Biochemist: One isoleucine stands out on a helix of our target, a DUF3383 family protein from Pseudomonadota: a helix and both interface strands of the starting 90-residue minibinder converge on it.

The target is: MAITITVLGQRLNDRFLFLSPGQISGEWKWIDAYINQIRLNSQLQLAIITLLTSAKSVPYNDIGIALQRAACNDPINEALNFGSIQVGVSLSEQQKAIINNYTGVDAASQVEAQGYYLYIGKATAQTRGNRESFPMKLFYTDGGSLHSVNLASINVQ

The starting binder is: SNLFEALQAFLLGEPVPGDDDTQPVPVAVEIEDEDGIIETYTFILLVNKNDPEDIDALYEFLEDALEAAEAGTIEDFYKEYLKEVARQNQ

Predicted structure:
């Protein structure tokens, strides 16, 4: 298992990057590839928060799942347009098994064909009681790597 | 300033109102297991680059995130962040 923490576009393998107050002129230096990945995750966060705060009621059934999926469409399409999600990356048999076991369907074939698969799980009694979003995970490929973004249930109480 | 403001400032490419020294600071925690899947957890923090307390808080956050990743509890750490972003939207 490898853990990498990236701050301001610099990659730190088990180490932190120091921020120097006198070296940051009011513009942060970002590596474009990391900015695009961070942007995708942040747009998904905002989309879900906005859905939960603007909707009078999000039903905890298939209609609610469709609403959450629709909220994520624009961030995902933007990621495809910017190349943050890249189509046509082959997955190993082990990667396919992990995705398909997690989702319960042949989601790996969609990742290879379309660059991504968005899993949205069913609501639990706790999810309804706490007015939380449906749990979700986005599997996607870029530059030959398979990524997952876990947007755990968000509470807007 | 708060976490929801950080998220908005980052996404809109706008400065933090009323404080030229405060910027959104993206933090990405990547965990690659032996299966070759990279799990990514993204946090956007507000940091005043000239405030030693903000710098200390950033280092503390990074240490907490690393500890959570090493302990296998990064998802719980991330859930608390998302709850706080949503709470501060209100």
């Amino acid at each position: 298992m490898a853990i990498t923490i990236t701050v301001l576009g610099q990659r730190l393998n088990d180490r932190f990057l120091f921020l120097s107050p006198g070296q940051i002129s009011g513009e942060w230096k970002w590596i474009d590839a990391y900015i695009n990945q961070i942007r995708l995750n942040s747009q998904l966060q905002l989309a879900i928060i906005t859905l939960l705060t603007s909707a009078k009621s999000v039903p905890y059934n298939d209609i609610g799942i469709a609403l959450q999926r629709a909220a994520c469409n624009d961030p995902i399409n933007e990621a495809l347009n910017f190349g943050s999600i890249q189509v046509g990356v082959s997955l190993s048999e082990q990667q396919k098994a992990i995705i398909n076991n997690y989702t319960g369907v042949d989601a790996a074939s969609q990742v290879e064909a379309q660059g991504y698969y968005l899993y949205i799980g069913k609501a639990t009694a706790q999810t309804r009681g706490n007015r939380e979003s449906f749990p979700m995970k986005l599997f996607y490929t870029d530059g030959g790597s398979l990524h997952s973004v876990n947007l755990a249930s968000i509470n807007v109480q | 300033s708060n976490l929801f403001e950080a998220l908005q400032a980052f996404l809109l490419g706008e400065p933090v109102p009323g404080d030229d020294d405060t910027q959104p600071v993206p933090v990405a925690v990547e965990i690659e297991d032996e299966d070759g899947i990279i799990e990514t957890y993204t946090f956007i923090l507000l940091v005043n680059k000239n405030d030693p307390e903000d710098i200390d808080a950033l280092y503390e956050f990074l240490e907490d995130a690393l500890e959570a990743a090493e302990a296998g509890t990064i998802e719980d750490f991330y859930k608390e962040y998302l709850k706080e972003v949503a709470r501060q939207n209100q």

Structural biologist: That is target I38. The binder's strands pair with target strands, and its helices lie against the surrounding surface. Every structure and verdict here comes from computation, with no affinity measured.

Biochemist: Each mutant is compared with the parent, the best design so far. What does L62A do? That leucine, in binder helix 2, rests on target V7.

Structural biologist: It is predicted to bind worse. Alanine only grazes target I5 and V7, and binder F10 loses target I38 and S42. The methyl group is probably too small to fill the leucine's space.

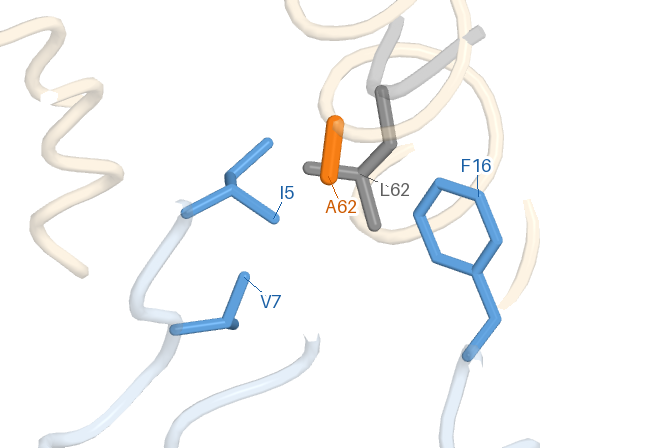
L62A beside target I5, V7 and F16, with the old side chain gray, the new one orange and target residues blue. The close-ups each come from a single predicted structure, whose polar contacts are dashed; the text goes by what most predictions agree on, which may be fewer bonds.

Biochemist: In the same helix, L58 touches target L19. What about L58F?

Structural biologist: The edit is computed to be unfavorable. Phenylalanine finds no stable contact with the target, the binder shifts, and its L7 and F10 leave target S42. A rigid ring may not fit where the branched leucine does.

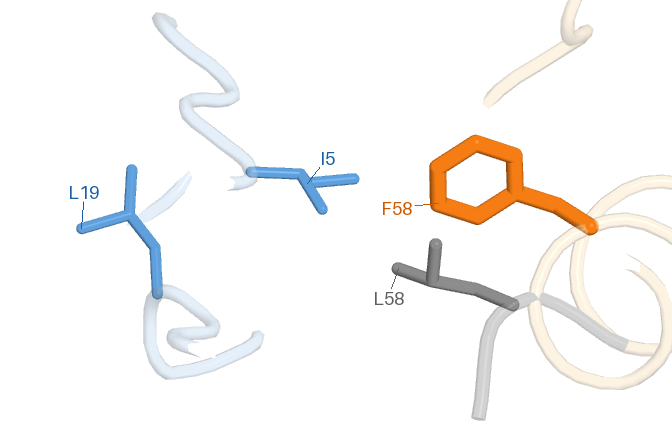
L58F with target I5 and L19.

Biochemist: E30, in binder strand 1, pairs through its backbone with target T4. How does E30A fare?

Structural biologist: The prediction is for worse binding. The backbone bond survives, but the binder moves and helix 1 loses contacts with target I38, S42 and L46. The side chain seems to matter, though the glutamate's contacts don't show why.

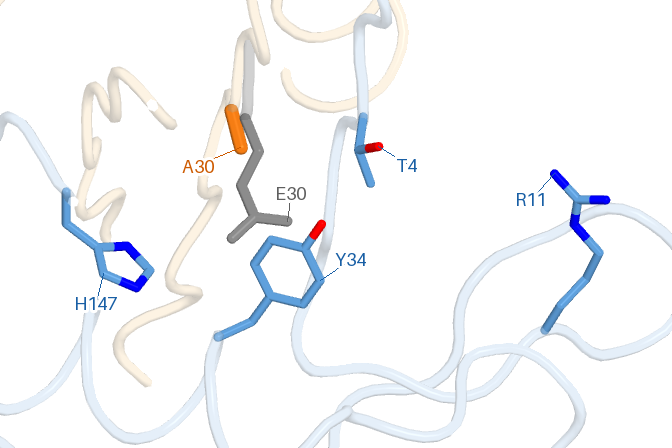
E30A with target T4, Y34 and H147.

Biochemist: Take L82M, in binder helix 3, where leucine lies against target Q45 and I154.

Structural biologist: It is predicted to be tolerated, with no real gain, so the parent stays. Methionine keeps those partners and reaches target I49, while binder A86 and N89 lose contacts. A flexible hydrophobic chain of similar size apparently does the same job.

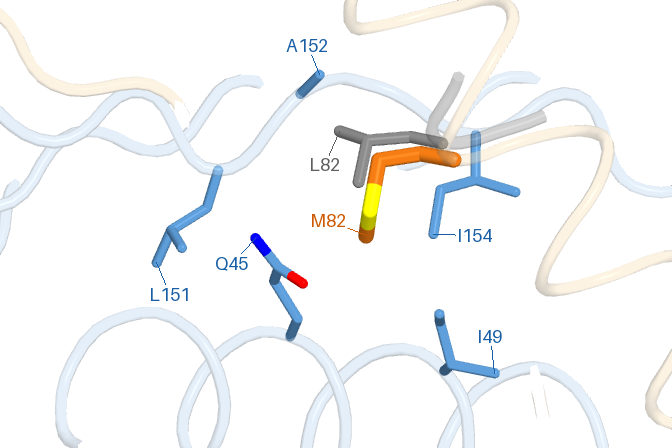
L82M among target Q45, I49 and I154.

Biochemist: Binder I37, in strand 2, sits against target I98 and L146. What happens with I37K?

Structural biologist: Predicted binding is about the same, and the edit is not kept. Lysine retains both contacts and hydrogen-bonds to target S148. Its hydrocarbon stem can probably stand in for isoleucine.

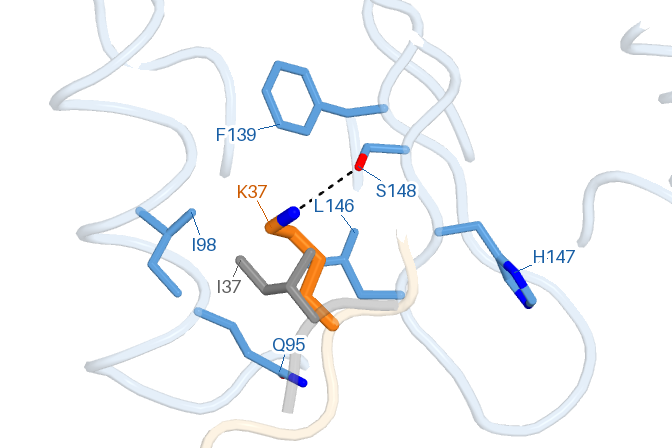
I37K with target I98, L146 and S148.

Biochemist: And P24E? The proline, in binder strand 1, has no consistent contact with the target.

Structural biologist: That mutant is predicted to bind worse. Glutamate touches target L46 in a shifted pose, while binder F4 and L7 lose it. Proline may hold the local backbone in a shape that helps seat helix 1.

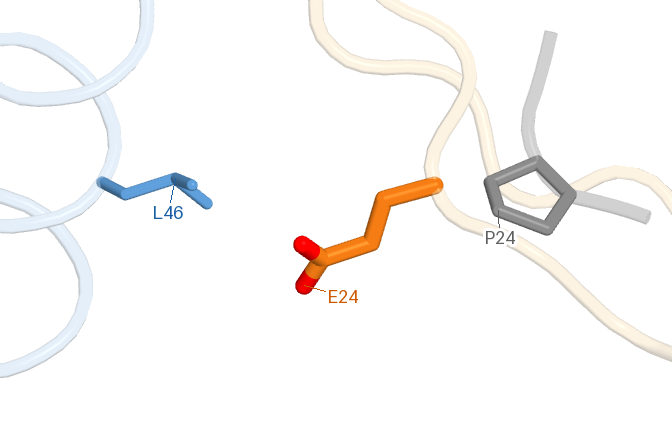
P24E near target L46, with the old binder laid onto the new pose.

Biochemist: Farther along that strand, E32 makes a backbone hydrogen bond with target A2. What of E32Q?

Structural biologist: The change is computed to be neutral and is left behind. Glutamine makes the same bond and nothing else changes, suggesting that this pairing does not need the charge.

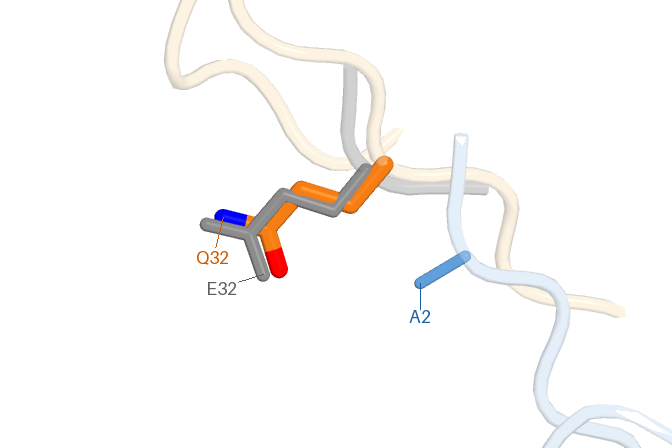
E32Q opposite target A2.

Biochemist: Back at the leucine on target V7, how does L62N do?

Structural biologist: It is predicted to be severely damaging. No reliable binding pose emerges, so there are no new contacts to describe. A polar amide probably suits this hydrophobic spot poorly, and it could also unsettle the binder's fold.

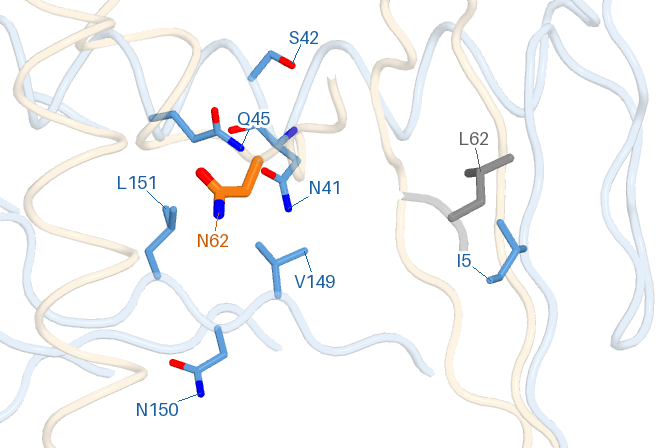
L62N laid onto the parent's pose, with target I5, N41 and V149.

Biochemist: One helical turn on, binder L66 touches target I5. What does L66W give?

Structural biologist: Tryptophan is predicted to be tolerated, without displacing the parent. It keeps target I5 and adds I3 and G22, while helix 3 loses contacts with target I49, N150 and V156. There seems to be room for bulk, but no net reward.

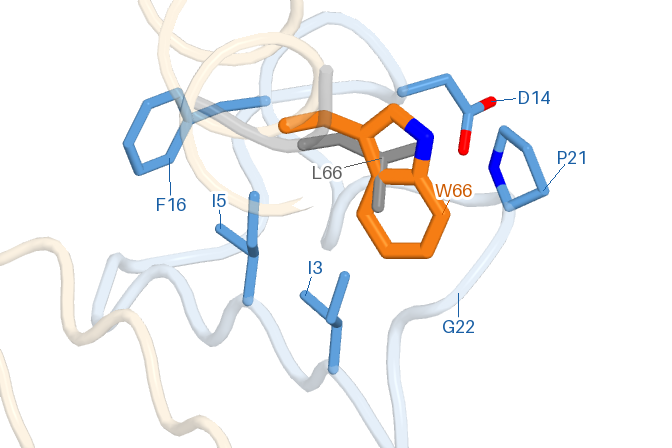
L66W with target I3, I5 and G22.

Biochemist: What about E30R, at the glutamate whose backbone pairs with target T4?

Structural biologist: This edit is computed to be favorable, and the mutant becomes the parent. Arginine keeps the pairing, lies against target Y34 and hydrogen-bonds to Q37. Its length probably lets it reach a target helix that neither glutamate nor alanine engages.

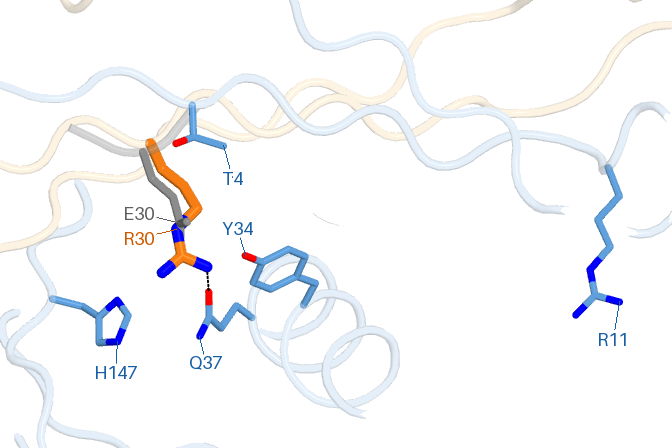
E30R with target T4, Y34 and Q37.

Biochemist: With R30 in place, consider I37E, at the isoleucine touching target I98 and L146.

Structural biologist: Binding is predicted to be far worse. Glutamate forms a salt bridge with target K137 and a hydrogen bond to S148, and keeps I98, so the contacts alone don't explain the size of the drop. It does lose target L146, which isoleucine and lysine both touch. A carboxylate may be costly to bury here.

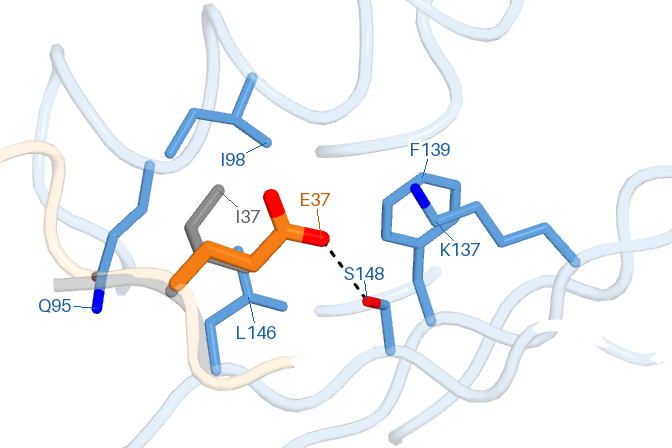
I37E with target I98, K137, L146 and S148.

Biochemist: In this parent, Y78 of helix 3 leans on target Q45 and hydrogen-bonds to it. How does Y78Q compare?

Structural biologist: It is predicted to be advantageous, so the parent now carries E30R+Y78Q. Glutamine hydrogen-bonds to the backbone of target N150 and A152. Binder L82, A86 and N89 also pick up target L151, V156 and I49, respectively. The slimmer amide may let the helix settle against the target's C-terminal stretch.

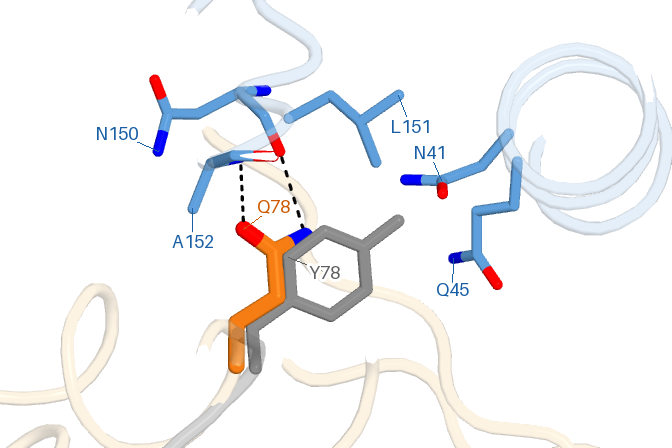
Y78Q with target Q45, N150 and A152.

Biochemist: What does L66K do to the leucine resting on target I5?

Structural biologist: Little changes in predicted binding, and the parent stands. Lysine still touches target I5, presumably through its stem. Since tryptophan is also accepted, the position looks permissive.

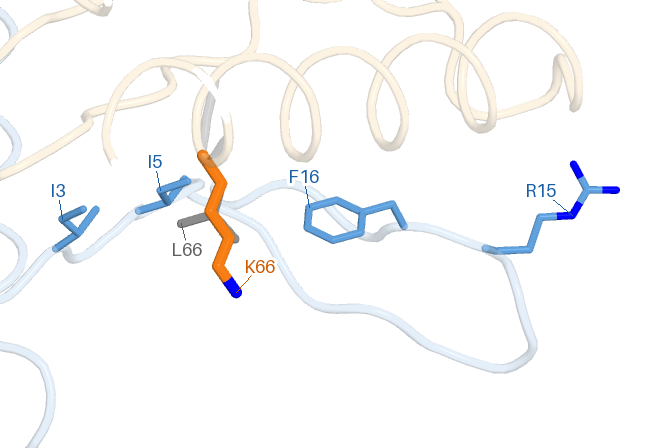
L66K beside target I3 and I5.

Biochemist: Binder L62 now contacts target F16 as well as V7. What about L62H?

Structural biologist: Histidine is computed to be strongly unfavorable. It touches target V7 and P21 but not F16, the pose shifts, and binder F10 comes off target I38 and S42. Together with alanine and asparagine, this suggests a need for a hydrophobic side chain of about leucine's size.

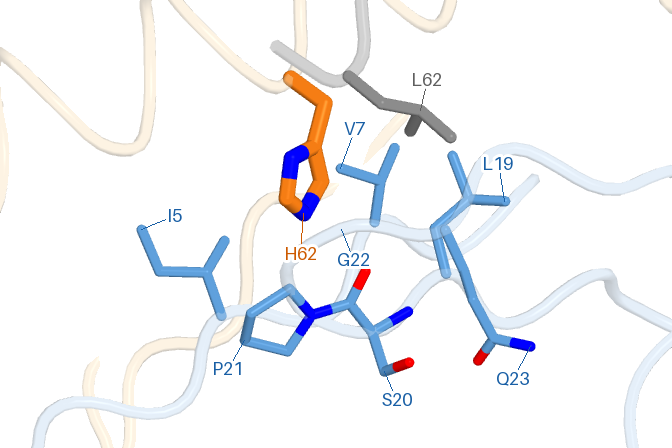
L62H with target V7 and P21.

Biochemist: A28, in binder strand 1, pairs with the backbone of target T6 and touches target I38. And A28E?

Structural biologist: That mutant is predicted to bind much worse. Glutamate keeps the pairing and hydrogen-bonds to target N41, but gives up target I38. So does binder F10, and the salt bridge from binder E39 to target K137 disappears. The space probably suits a small nonpolar group better than a longer, charged one.

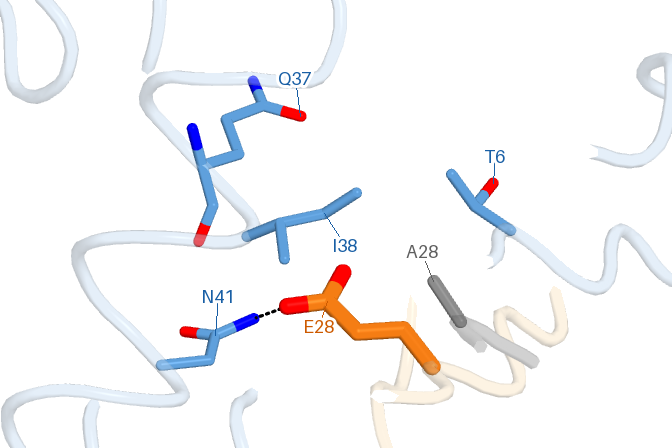
A28E with target T6, I38 and N41.

Biochemist: F10 itself, in helix 1, covers target I38 and S42. What is the verdict on F10A?

Structural biologist: The edit is predicted to be very damaging. Alanine has no lasting contact with the target, and binder T42 also loses target I38. The ring likely anchors this patch, which fits the loss of its contacts in several other mutants with poorer predictions.

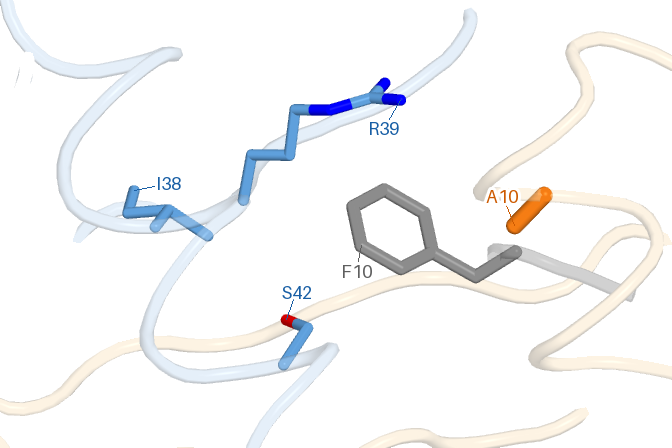
F10A facing target I38, R39 and S42.

Biochemist: Binder T42, in strand 2, touches target I38 and N41, hydrogen-bonds to N41, and bonds through its backbone to Q45. How does T42H fare?

Structural biologist: Far worse binding is predicted. Histidine keeps the packing and the backbone bond, but its other hydrogen bond moves from target N41 to S42. Binder F10 loses target I38 and S42, and the salt bridge to target K137 goes too. The larger ring may crowd out the phenylalanine.

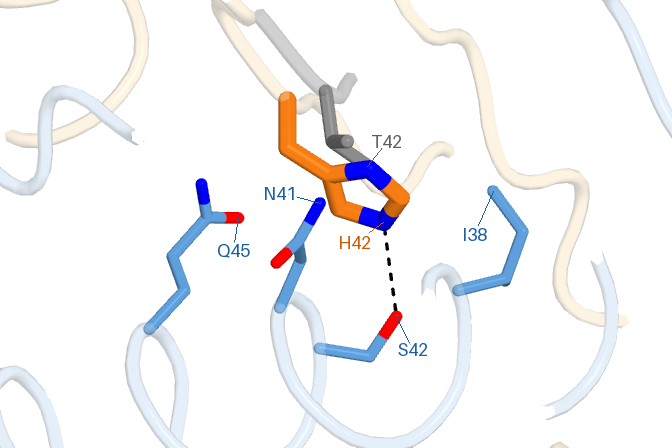
T42H among target I38, N41, S42 and Q45.

Biochemist: Its neighbor, binder Y41, rests on target N150. What does Y41L do?

Structural biologist: Leucine is predicted to be tolerated, with no advantage, and is not adopted. It leaves target N150 and only brushes N41, so the tyrosine's contact probably contributes little.

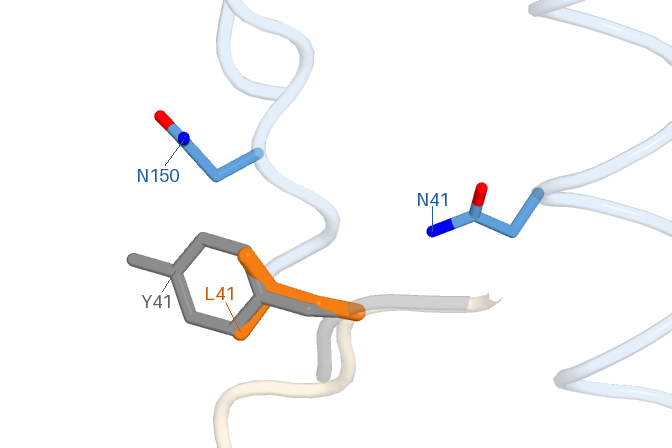
Y41L with target N41 and N150.

Biochemist: Which design comes out best overall?

Structural biologist: E30R+Y78Q, which is predicted to bind far better than the start, with a confidently modelled interface. In that model, binder R30 still lies on target Y34, though its hydrogen bond to Q37 does not persist.

Its sequence is: SNLFEALQAFLLGEPVPGDDDTQPVPVAVRIEDEDGIIETYTFILLVNKNDPEDIDALYEFLEDALEAAEAGTIEDFQKEYLKEVARQNQ

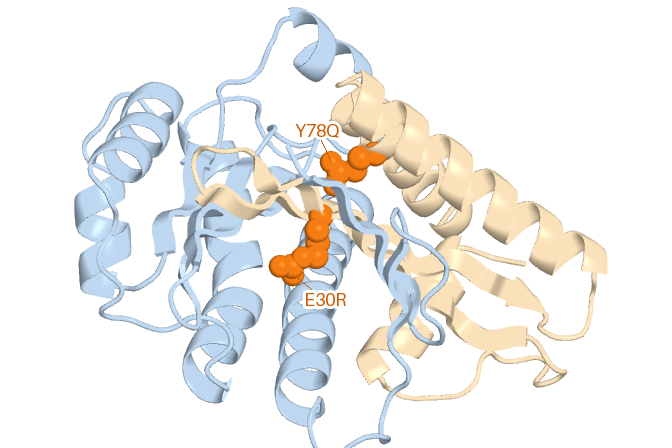
The whole final complex, with the target pale blue, the binder pale orange and the side chains changed by E30R+Y78Q as orange spheres.

Biochemist: So what does this target want from a binder?

Structural biologist: The predictions favor strands that pair with target A2 to L8 and L146 to S148, supported by well-fitted side chains. Around target I38, they favor the binder's aromatic F10, small A28 and compact T42. Binder L62 is the preferred hydrophobic partner for target V7 and F16, and L58 and P24 are worth keeping, perhaps for the shape they maintain. Binder position 37 suits isoleucine or lysine, which both reach target L146. The computed gains come from a long arginine at binder position 30, against target Y34, and a glutamine at 78, bonding to the backbone of target N150 and A152.

Binder positions 32, 41, 66 and 82 accept the substitutions tried. The predictions argue against small or polar residues at 62, a ring at 58 or 42, glutamate at 24, 28 or 37, and alanine at 10 or 30. They also caution against trading snug packing for a new hydrogen bond or salt bridge.